The target is an Hpt domain-containing protein from an unclassified Flavobacterium.

Target sequence: MEQPNLTYIDQICGDDSECKQKMITIIKKELPLEILAYNKSMEAHNYKNAAEHVHKLKHKIIIFGLEKEYHITHEYENELLNGIIKSANEFENILQLIQHFVKGL

Starting nanobody (numbered sequentially, not by an antibody scheme): QVQLVESGGGLVQSGDSLRLSCTASGRSIRFMFVGWYRQAPGKRRELVADITISDSTNYADSVKGRFTISRDNTKDTVYLQMNSLKPEDTAVYYCNAFDLRSLGEYWGKGTQVTVSS

Predicted structure:
């Protein structure tokens, strides 16, 4: 599994540390809420709704430079739309990885 | 407001080539993750190709070796060069952009590609 990084955020913000901190602060607030919504949808077996949350979460995955994991997440979104949860554990491991990374920022 | 306009679709014969363009207005594509999707009648929209802000590319297995995605940031345009077209490539092709600065996602209205045998 690739390691999360700030390469894209650095390209966007350049040398502007305030830009970088604002983006990180927003992500720190939003990520737990998006994960909670995903988990609630999965607990309810509402896989169409879970797929909507996975769609939003894949954009957080790519912003941390996880390109391979973005494509894994896209395939999981498609699985959920078909009522399939084969990749759920792999996706949830990706979520743990980005949560751990964000906590250390 | 960001708008994506696709062009270059049409009716062609099997074996022909087409080049699709997706031009963004309202904001530069420099910091956008851009992809081409397609949807055939009765099927789910599927990813065809995407390109990162570092120009790293990815392709669906069904199009590898035949399609090439590229970007020109000076024209705010992403291209899909489609070679050796097959009837199974018949679909509406949609441009999708995710702007990493605003966290906004945008879709074009699509362009029809029809490949006759």
């Amino acid at each position: 599994m690739e390691q999360p990084n700030l390469t894209y955020i650095d390209q966007i913000c350049g040398d502007d540390s305030e830009c970088k901190q604002k983006m990180i602060t927003i992500i720190k607030k939003e990520l737990p809420l998006e994960i909670l919504a995903y988990n609630k949808s999965m607990e309810a077996h509402n896989y169409k709704n879970a797929a909507e949350h996975v769609h939003k979460l894949k954009h957080k995955i790519i912003i941390f430079g996880l390109e391979k994991e973005y494509h894994i997440t896209h395939e999981y979104e498609n699985e959920l739309l078909n009522g399939i949860i084969k990749s759920a554990n792999e996706f949830e491991n990706i979520l743990q990885l980005i949560q751990h990374f964000v906590k250390g920022l | 407001q960001v708008q994506l306009v696709e062009s270059g679709g049409g009716l062609v014969q099997s074996g022909d080539s087409l080049r699709l363009s997706c031009t963004a207005s309202g904001r530069s594509i420099r910091f956008m993750f851009v992809g081409w999707y397609r949807q055939a009648p009765g099927k789910r929209r599927e990813l065809v190709a995407d390109i990162t802000i570092s120009d790293s590319t990815n392709y669906a297995d069904s199009v590898k070796g035949r399609f090439t995605i590229s970007r020109d940031n000076t024209k705010d345009t992403v291209y899909l060069q489609m070679n050796s077209l097959k009837p199974e490539d018949t679909a509406v092709y949609y441009c999708n952009a995710f702007d990493l600065r605003s966290l906004g996602e945008y879709w074009g209205k699509g362009t029809q590609v029809t490949v006759s045998s």

All structures and binding effects here are predictions; none of these binders has been made or tested.

The first variant makes the substitution N58Y in CDR2, where the asparagine lies against the target's H71. It is predicted to bind much more tightly and becomes the parent. Y58 meets the same histidine, and its ring may offer a broader surface in this setting.

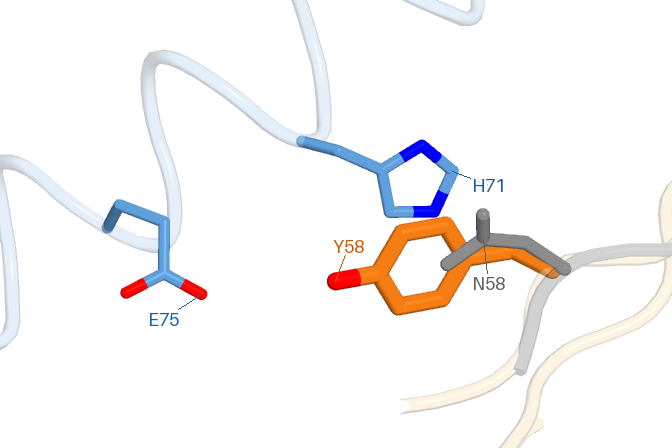
N58Y beside target H71 and E75, with the old side chain gray, the new one orange and target residues blue. In every panel, a dashed line is a polar contact in that particular model; the description keeps to bonds found in a majority of the models.

T52S removes a methyl group from a CDR2 residue that touches the target's E67. This is predicted to strengthen binding, and the substitution is kept. S52 forms a hydrogen bond to E67, perhaps because the unbranched side chain can aim its hydroxyl more freely.

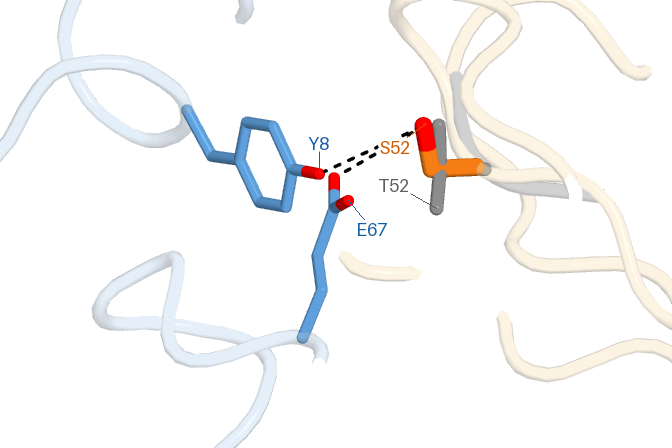
T52S with target Y8 and E67.

In CDR1, F31L replaces a ring resting on the target's Q11 and I12. The variant is predicted to bind more weakly, so F31 stays. Leucine reaches I12 but not Q11, suggesting that it is too small to cover this patch.

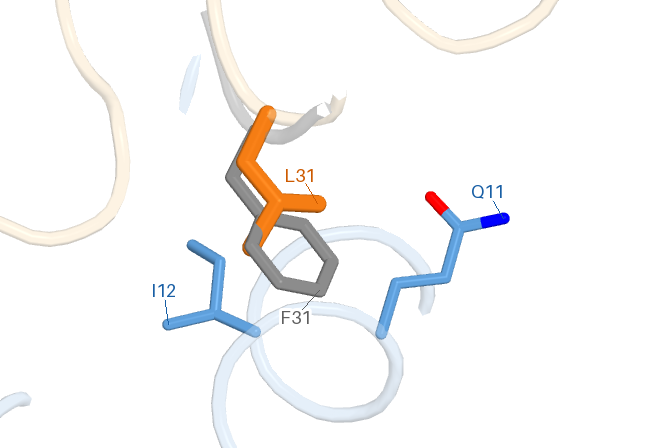
F31L with target Q11 and I12.

D50T alters a CDR2 aspartate that sits against the target's H71 and hydrogen-bonds to it. Predicted binding weakens sharply, and D50 is retained. T50 keeps both interactions, and the binder's Y37 adds a hydrogen bond to target Y70, so the contacts do not explain the drop. A carboxylate may simply be a better partner for histidine than a neutral hydroxyl.

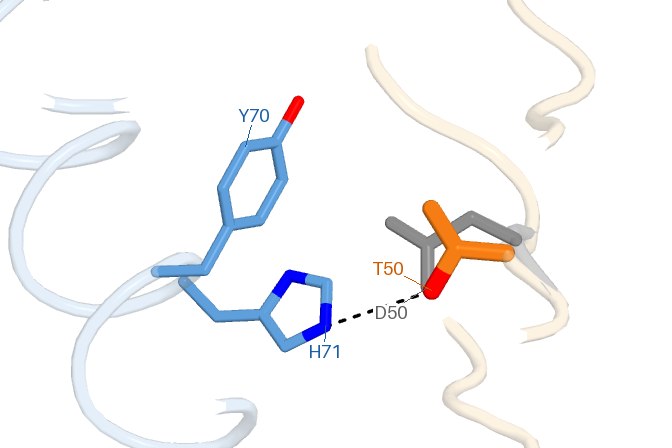
D50T with target Y70 and H71.

F98I changes a CDR3 residue that covers the target's H59, I62 and I63. Predicted binding is essentially unchanged, and the parent keeps F98. I98 touches target H59 and Y70, while the binder's L103 moves from I63 to H59. The new contacts may roughly make up for those lost.

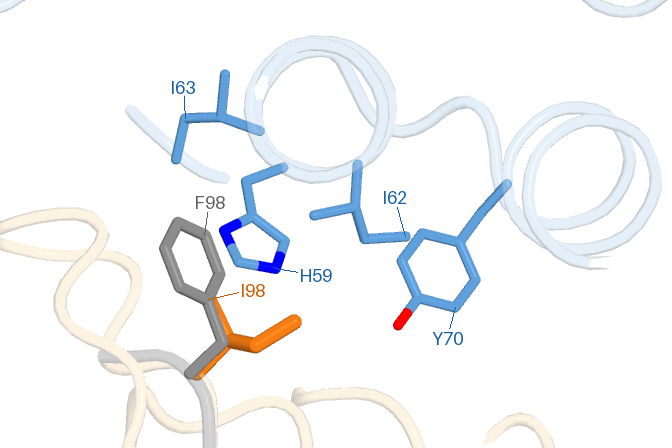
F98I with target H59, I62, I63 and Y70.

The CDR2 substitution I53F enlarges a side chain in contact with the target's Y8 and Q11. It is predicted to weaken binding and is dropped. F53 has the same partners, which leaves the cause unclear, though a flat ring may fit here less well than a branched chain.

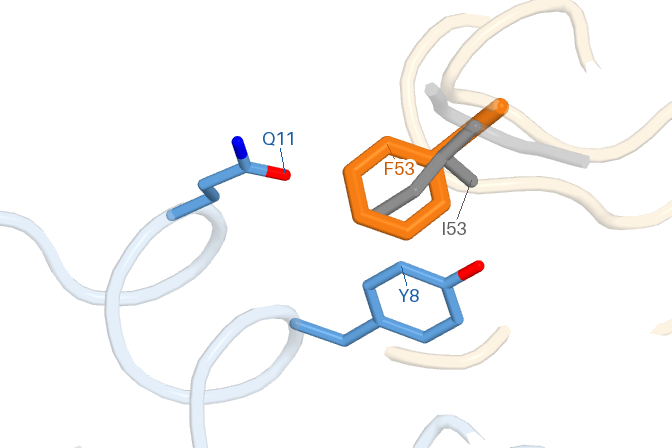
I53F with target Y8 and Q11.

F33Y and Y58S are made together. F33, in CDR1, lies against the target's I62 and Y70, and Y58 against its H71. The pair is predicted to bind more weakly, and neither substitution is kept. Both new residues retain their partners. The added hydroxyl at 33 or the lost ring at 58 could be responsible, but this variant cannot separate them.

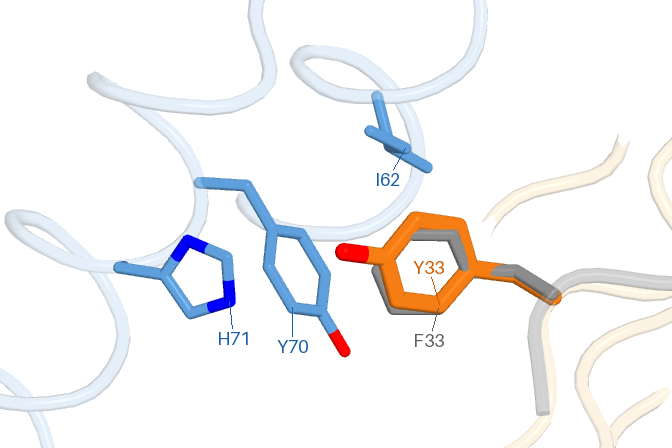
F33Y with target I62, Y70 and H71.

Another variant combines F33H, at the ring touching target I62 and Y70, with L103M, at a CDR3 leucine touching target I63. It is predicted to bind more tightly and becomes the parent. H33 keeps the same neighbors, while M103 extends to I26 and I27 as well as I63. The binder's S54 also settles against target Y8 and hydrogen-bonds to Y8 and E67. Methionine's flexible reach plausibly suits the hydrophobic patch, although neither substitution can be credited alone.

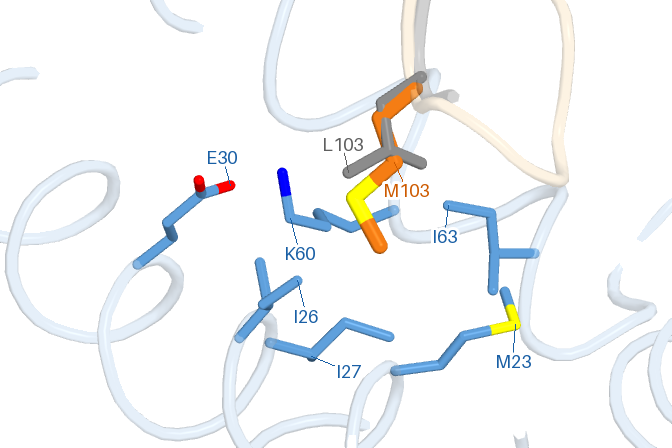
L103M with target M23, I26, I27, E30, K60 and I63.

S56N lengthens a CDR2 residue that hydrogen-bonds to the target's E67. It makes no appreciable difference to predicted binding, so S56 remains. N56 keeps the bond and adds contact with E67, but the binder's S54 loses its bond to that glutamate and L100 leaves target I12. These changes may cancel out.

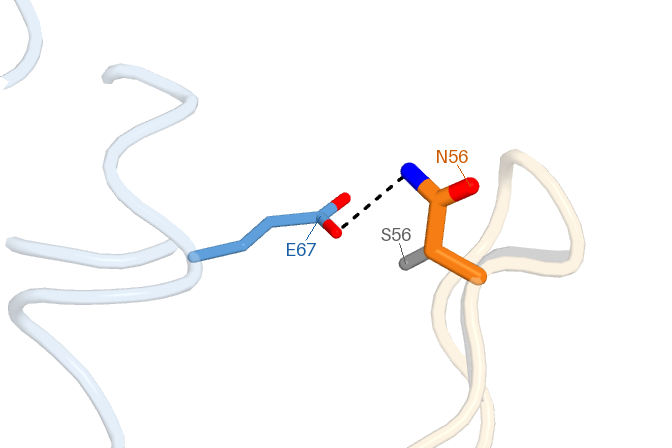
S56N with target E67.

Y58N restores the starting residue in place of the tyrosine against target H71. The variant is predicted to bind about as tightly as the parent, which keeps Y58. N58 still touches H71, while the binder's L100 loses contact with target I12. Tyrosine's earlier advantage seems to depend on the surrounding residues, which have since changed.

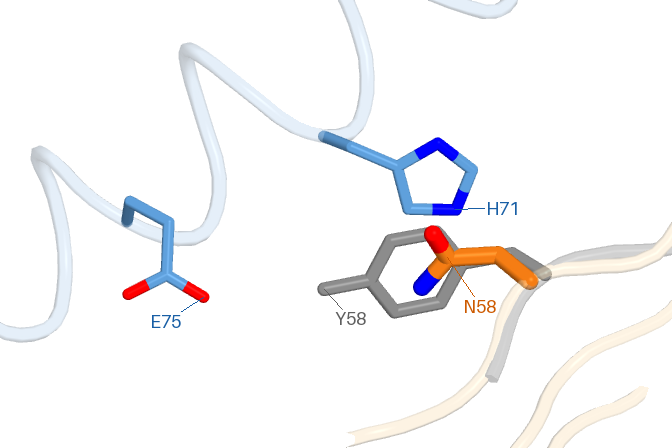
Y58N with target H71 and E75.

Within CDR3, F98T is paired with M103F. F98 covers the target's H59, I62 and I63, and M103 its I26, I27 and I63. Together they are predicted to weaken binding, and both are discarded. T98 hydrogen-bonds to H59 but leaves both isoleucines, and F103 trades I26 for H59 and K60. The binder's L100 also loses target Y8 and I12, though S52 and I53 gain contacts nearby. Poorer hydrophobic coverage is a likely cause, with each substitution's share unknown.

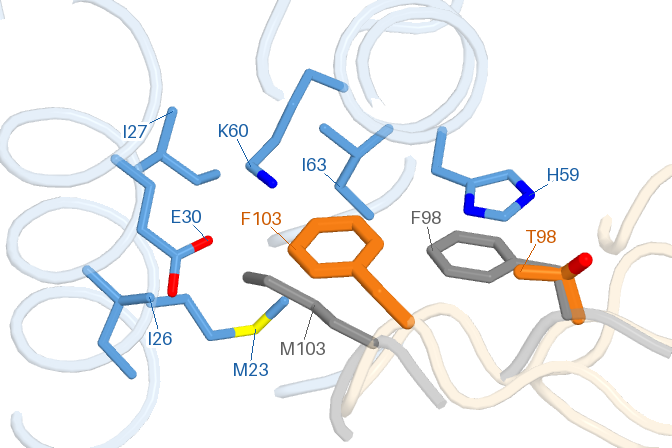
M103F and F98T with target M23, I26, I27, E30, H59, K60 and I63.

Y58P and R101Y replace the tyrosine against target H71 and a CDR3 arginine against target I12. Much weaker binding is predicted, and the parent stands. Both positions keep their partners, and the framework gains hydrogen bonds to target Y70, H74 and N78. However, the binder's F31 loses target Q11 and S54 loses Y8. Proline may distort the backbone, or the arginine may be missed.

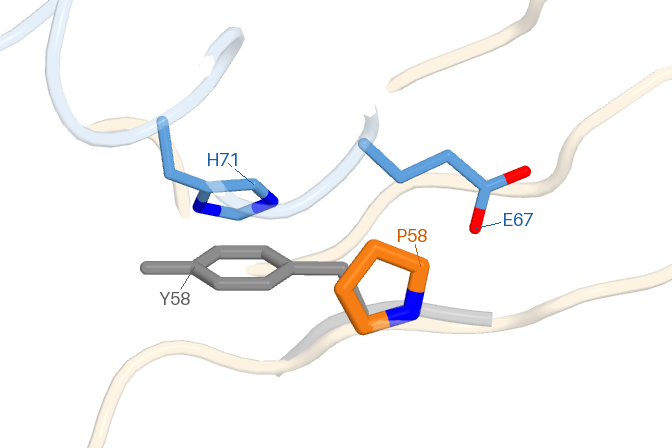
Y58P with target E67 and H71, the old binder overlaid on the new pose.

I53Y and R101H change residues that touch the target's Y8 and I12, respectively. This variant is predicted to bind far more weakly and is set aside. Y53 keeps Y8 and adds a hydrogen bond to Q11, H101 stays on I12, and the binder's M103 reaches target M23, so the contacts give no explanation. A ring at 53 was unfavorable before, but losing R101 could also contribute.

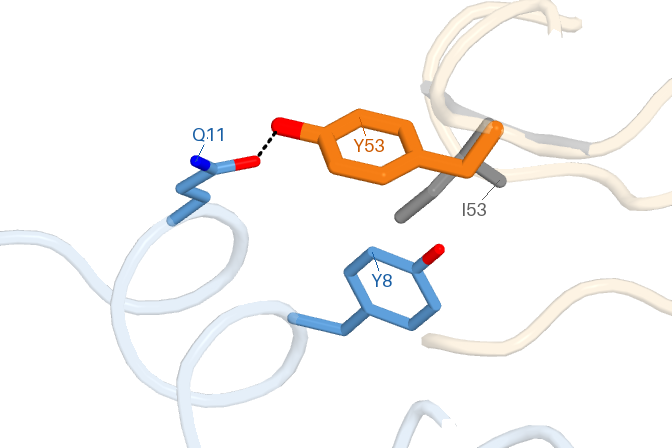
I53Y with target Y8 and Q11.

Y58T puts a small, branched residue where tyrosine meets the target's H71. It is predicted to weaken binding greatly, so Y58 stays. T58 still touches H71. Because asparagine is tolerated in this same parent, losing the ring is an insufficient explanation; threonine's short reach or branching may be the problem.

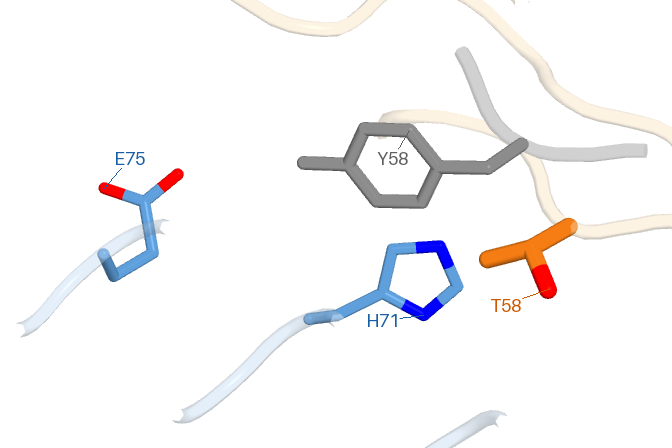
Y58T with target H71 and E75.

D50G removes the side chain that hydrogen-bonds to the target's H71. The result is far weaker predicted binding, and the variant is dropped. G50 has no lasting contact with the target, and the nanobody shifts. Its Y37 moves from target H74 to H55 and K58, H33 leaves Y70, and S52 loses its bond to E67. Taken with D50T, this suggests that the aspartate anchors the pose.

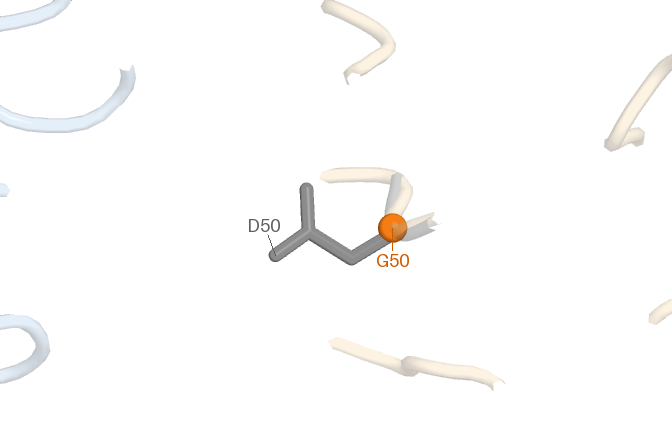
D50G, with the old binder overlaid on the new pose and no target residue near enough to draw.

F98W enlarges the ring that covers the target's H59, I62 and I63. Binding is predicted to weaken, and F98 is retained. W98 touches H55 and H59 instead, while the binder's M103 loses target I26 and I63, and L100 loses I12. The bulkier ring probably disturbs the fit of the wider CDR3 loop.

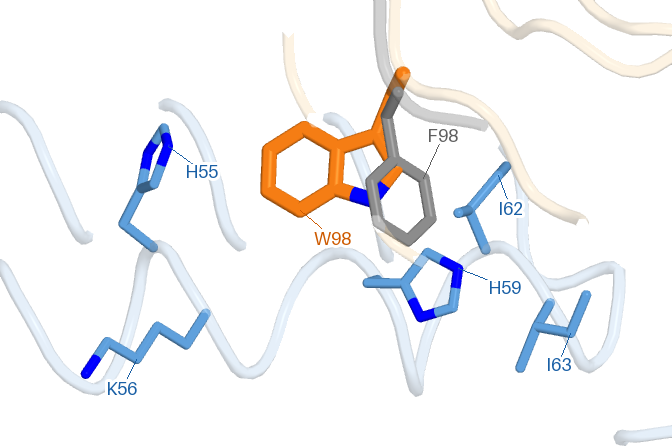
F98W with target H55, K56, H59, I62 and I63.

The best design carries F33H, T52S, N58Y and L103M. It is predicted to bind much more tightly than the starting nanobody, and its interface is modelled with confidence.

Final sequence: QVQLVESGGGLVQSGDSLRLSCTASGRSIRFMHVGWYRQAPGKRRELVADISISDSTYYADSVKGRFTISRDNTKDTVYLQMNSLKPEDTAVYYCNAFDLRSMGEYWGKGTQVTVSS

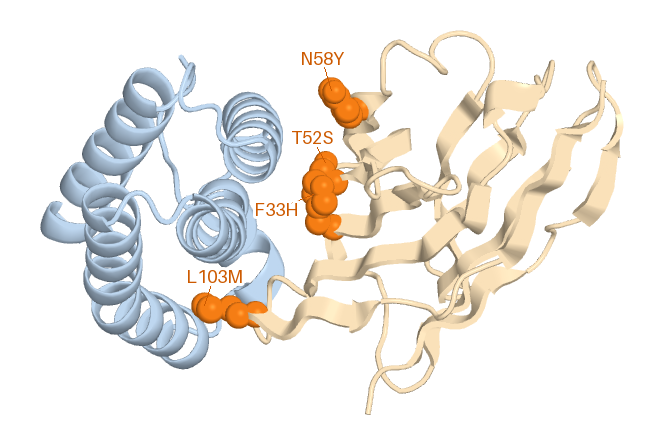
The final complex, with the target pale blue, the binder pale orange and side chains that differ from the start as orange spheres.

On this helical surface, the predictions favor a polar CDR2 beside a largely hydrophobic CDR3. Target H71 is best met by the binder's D50, with tyrosine at 58 or, in the final design, asparagine. Target E67 suits small hydrogen-bond donors, namely serines at 52, 54 and 56, with asparagine also tolerated at 56.

The target's I26, I27, I62 and I63 favor moderately sized hydrophobic side chains: phenylalanine or isoleucine at binder position 98, and methionine at 103, whose benefit appears only alongside H33. Around target Y8, Q11 and I12, the favored binder residues are F31 and I53, supported by L100 and R101. The binder's Y37, R44, L47 and E105 complete the interface at target H74, L81, H55 and H59, but are never varied.

The predictions argue against replacing D50, shrinking F31 to leucine, or placing an aromatic ring at 53, threonine at 58 or tryptophan at 98. Serine or proline at 58 and replacements of R101 are also suspect, though they appear only in paired substitutions.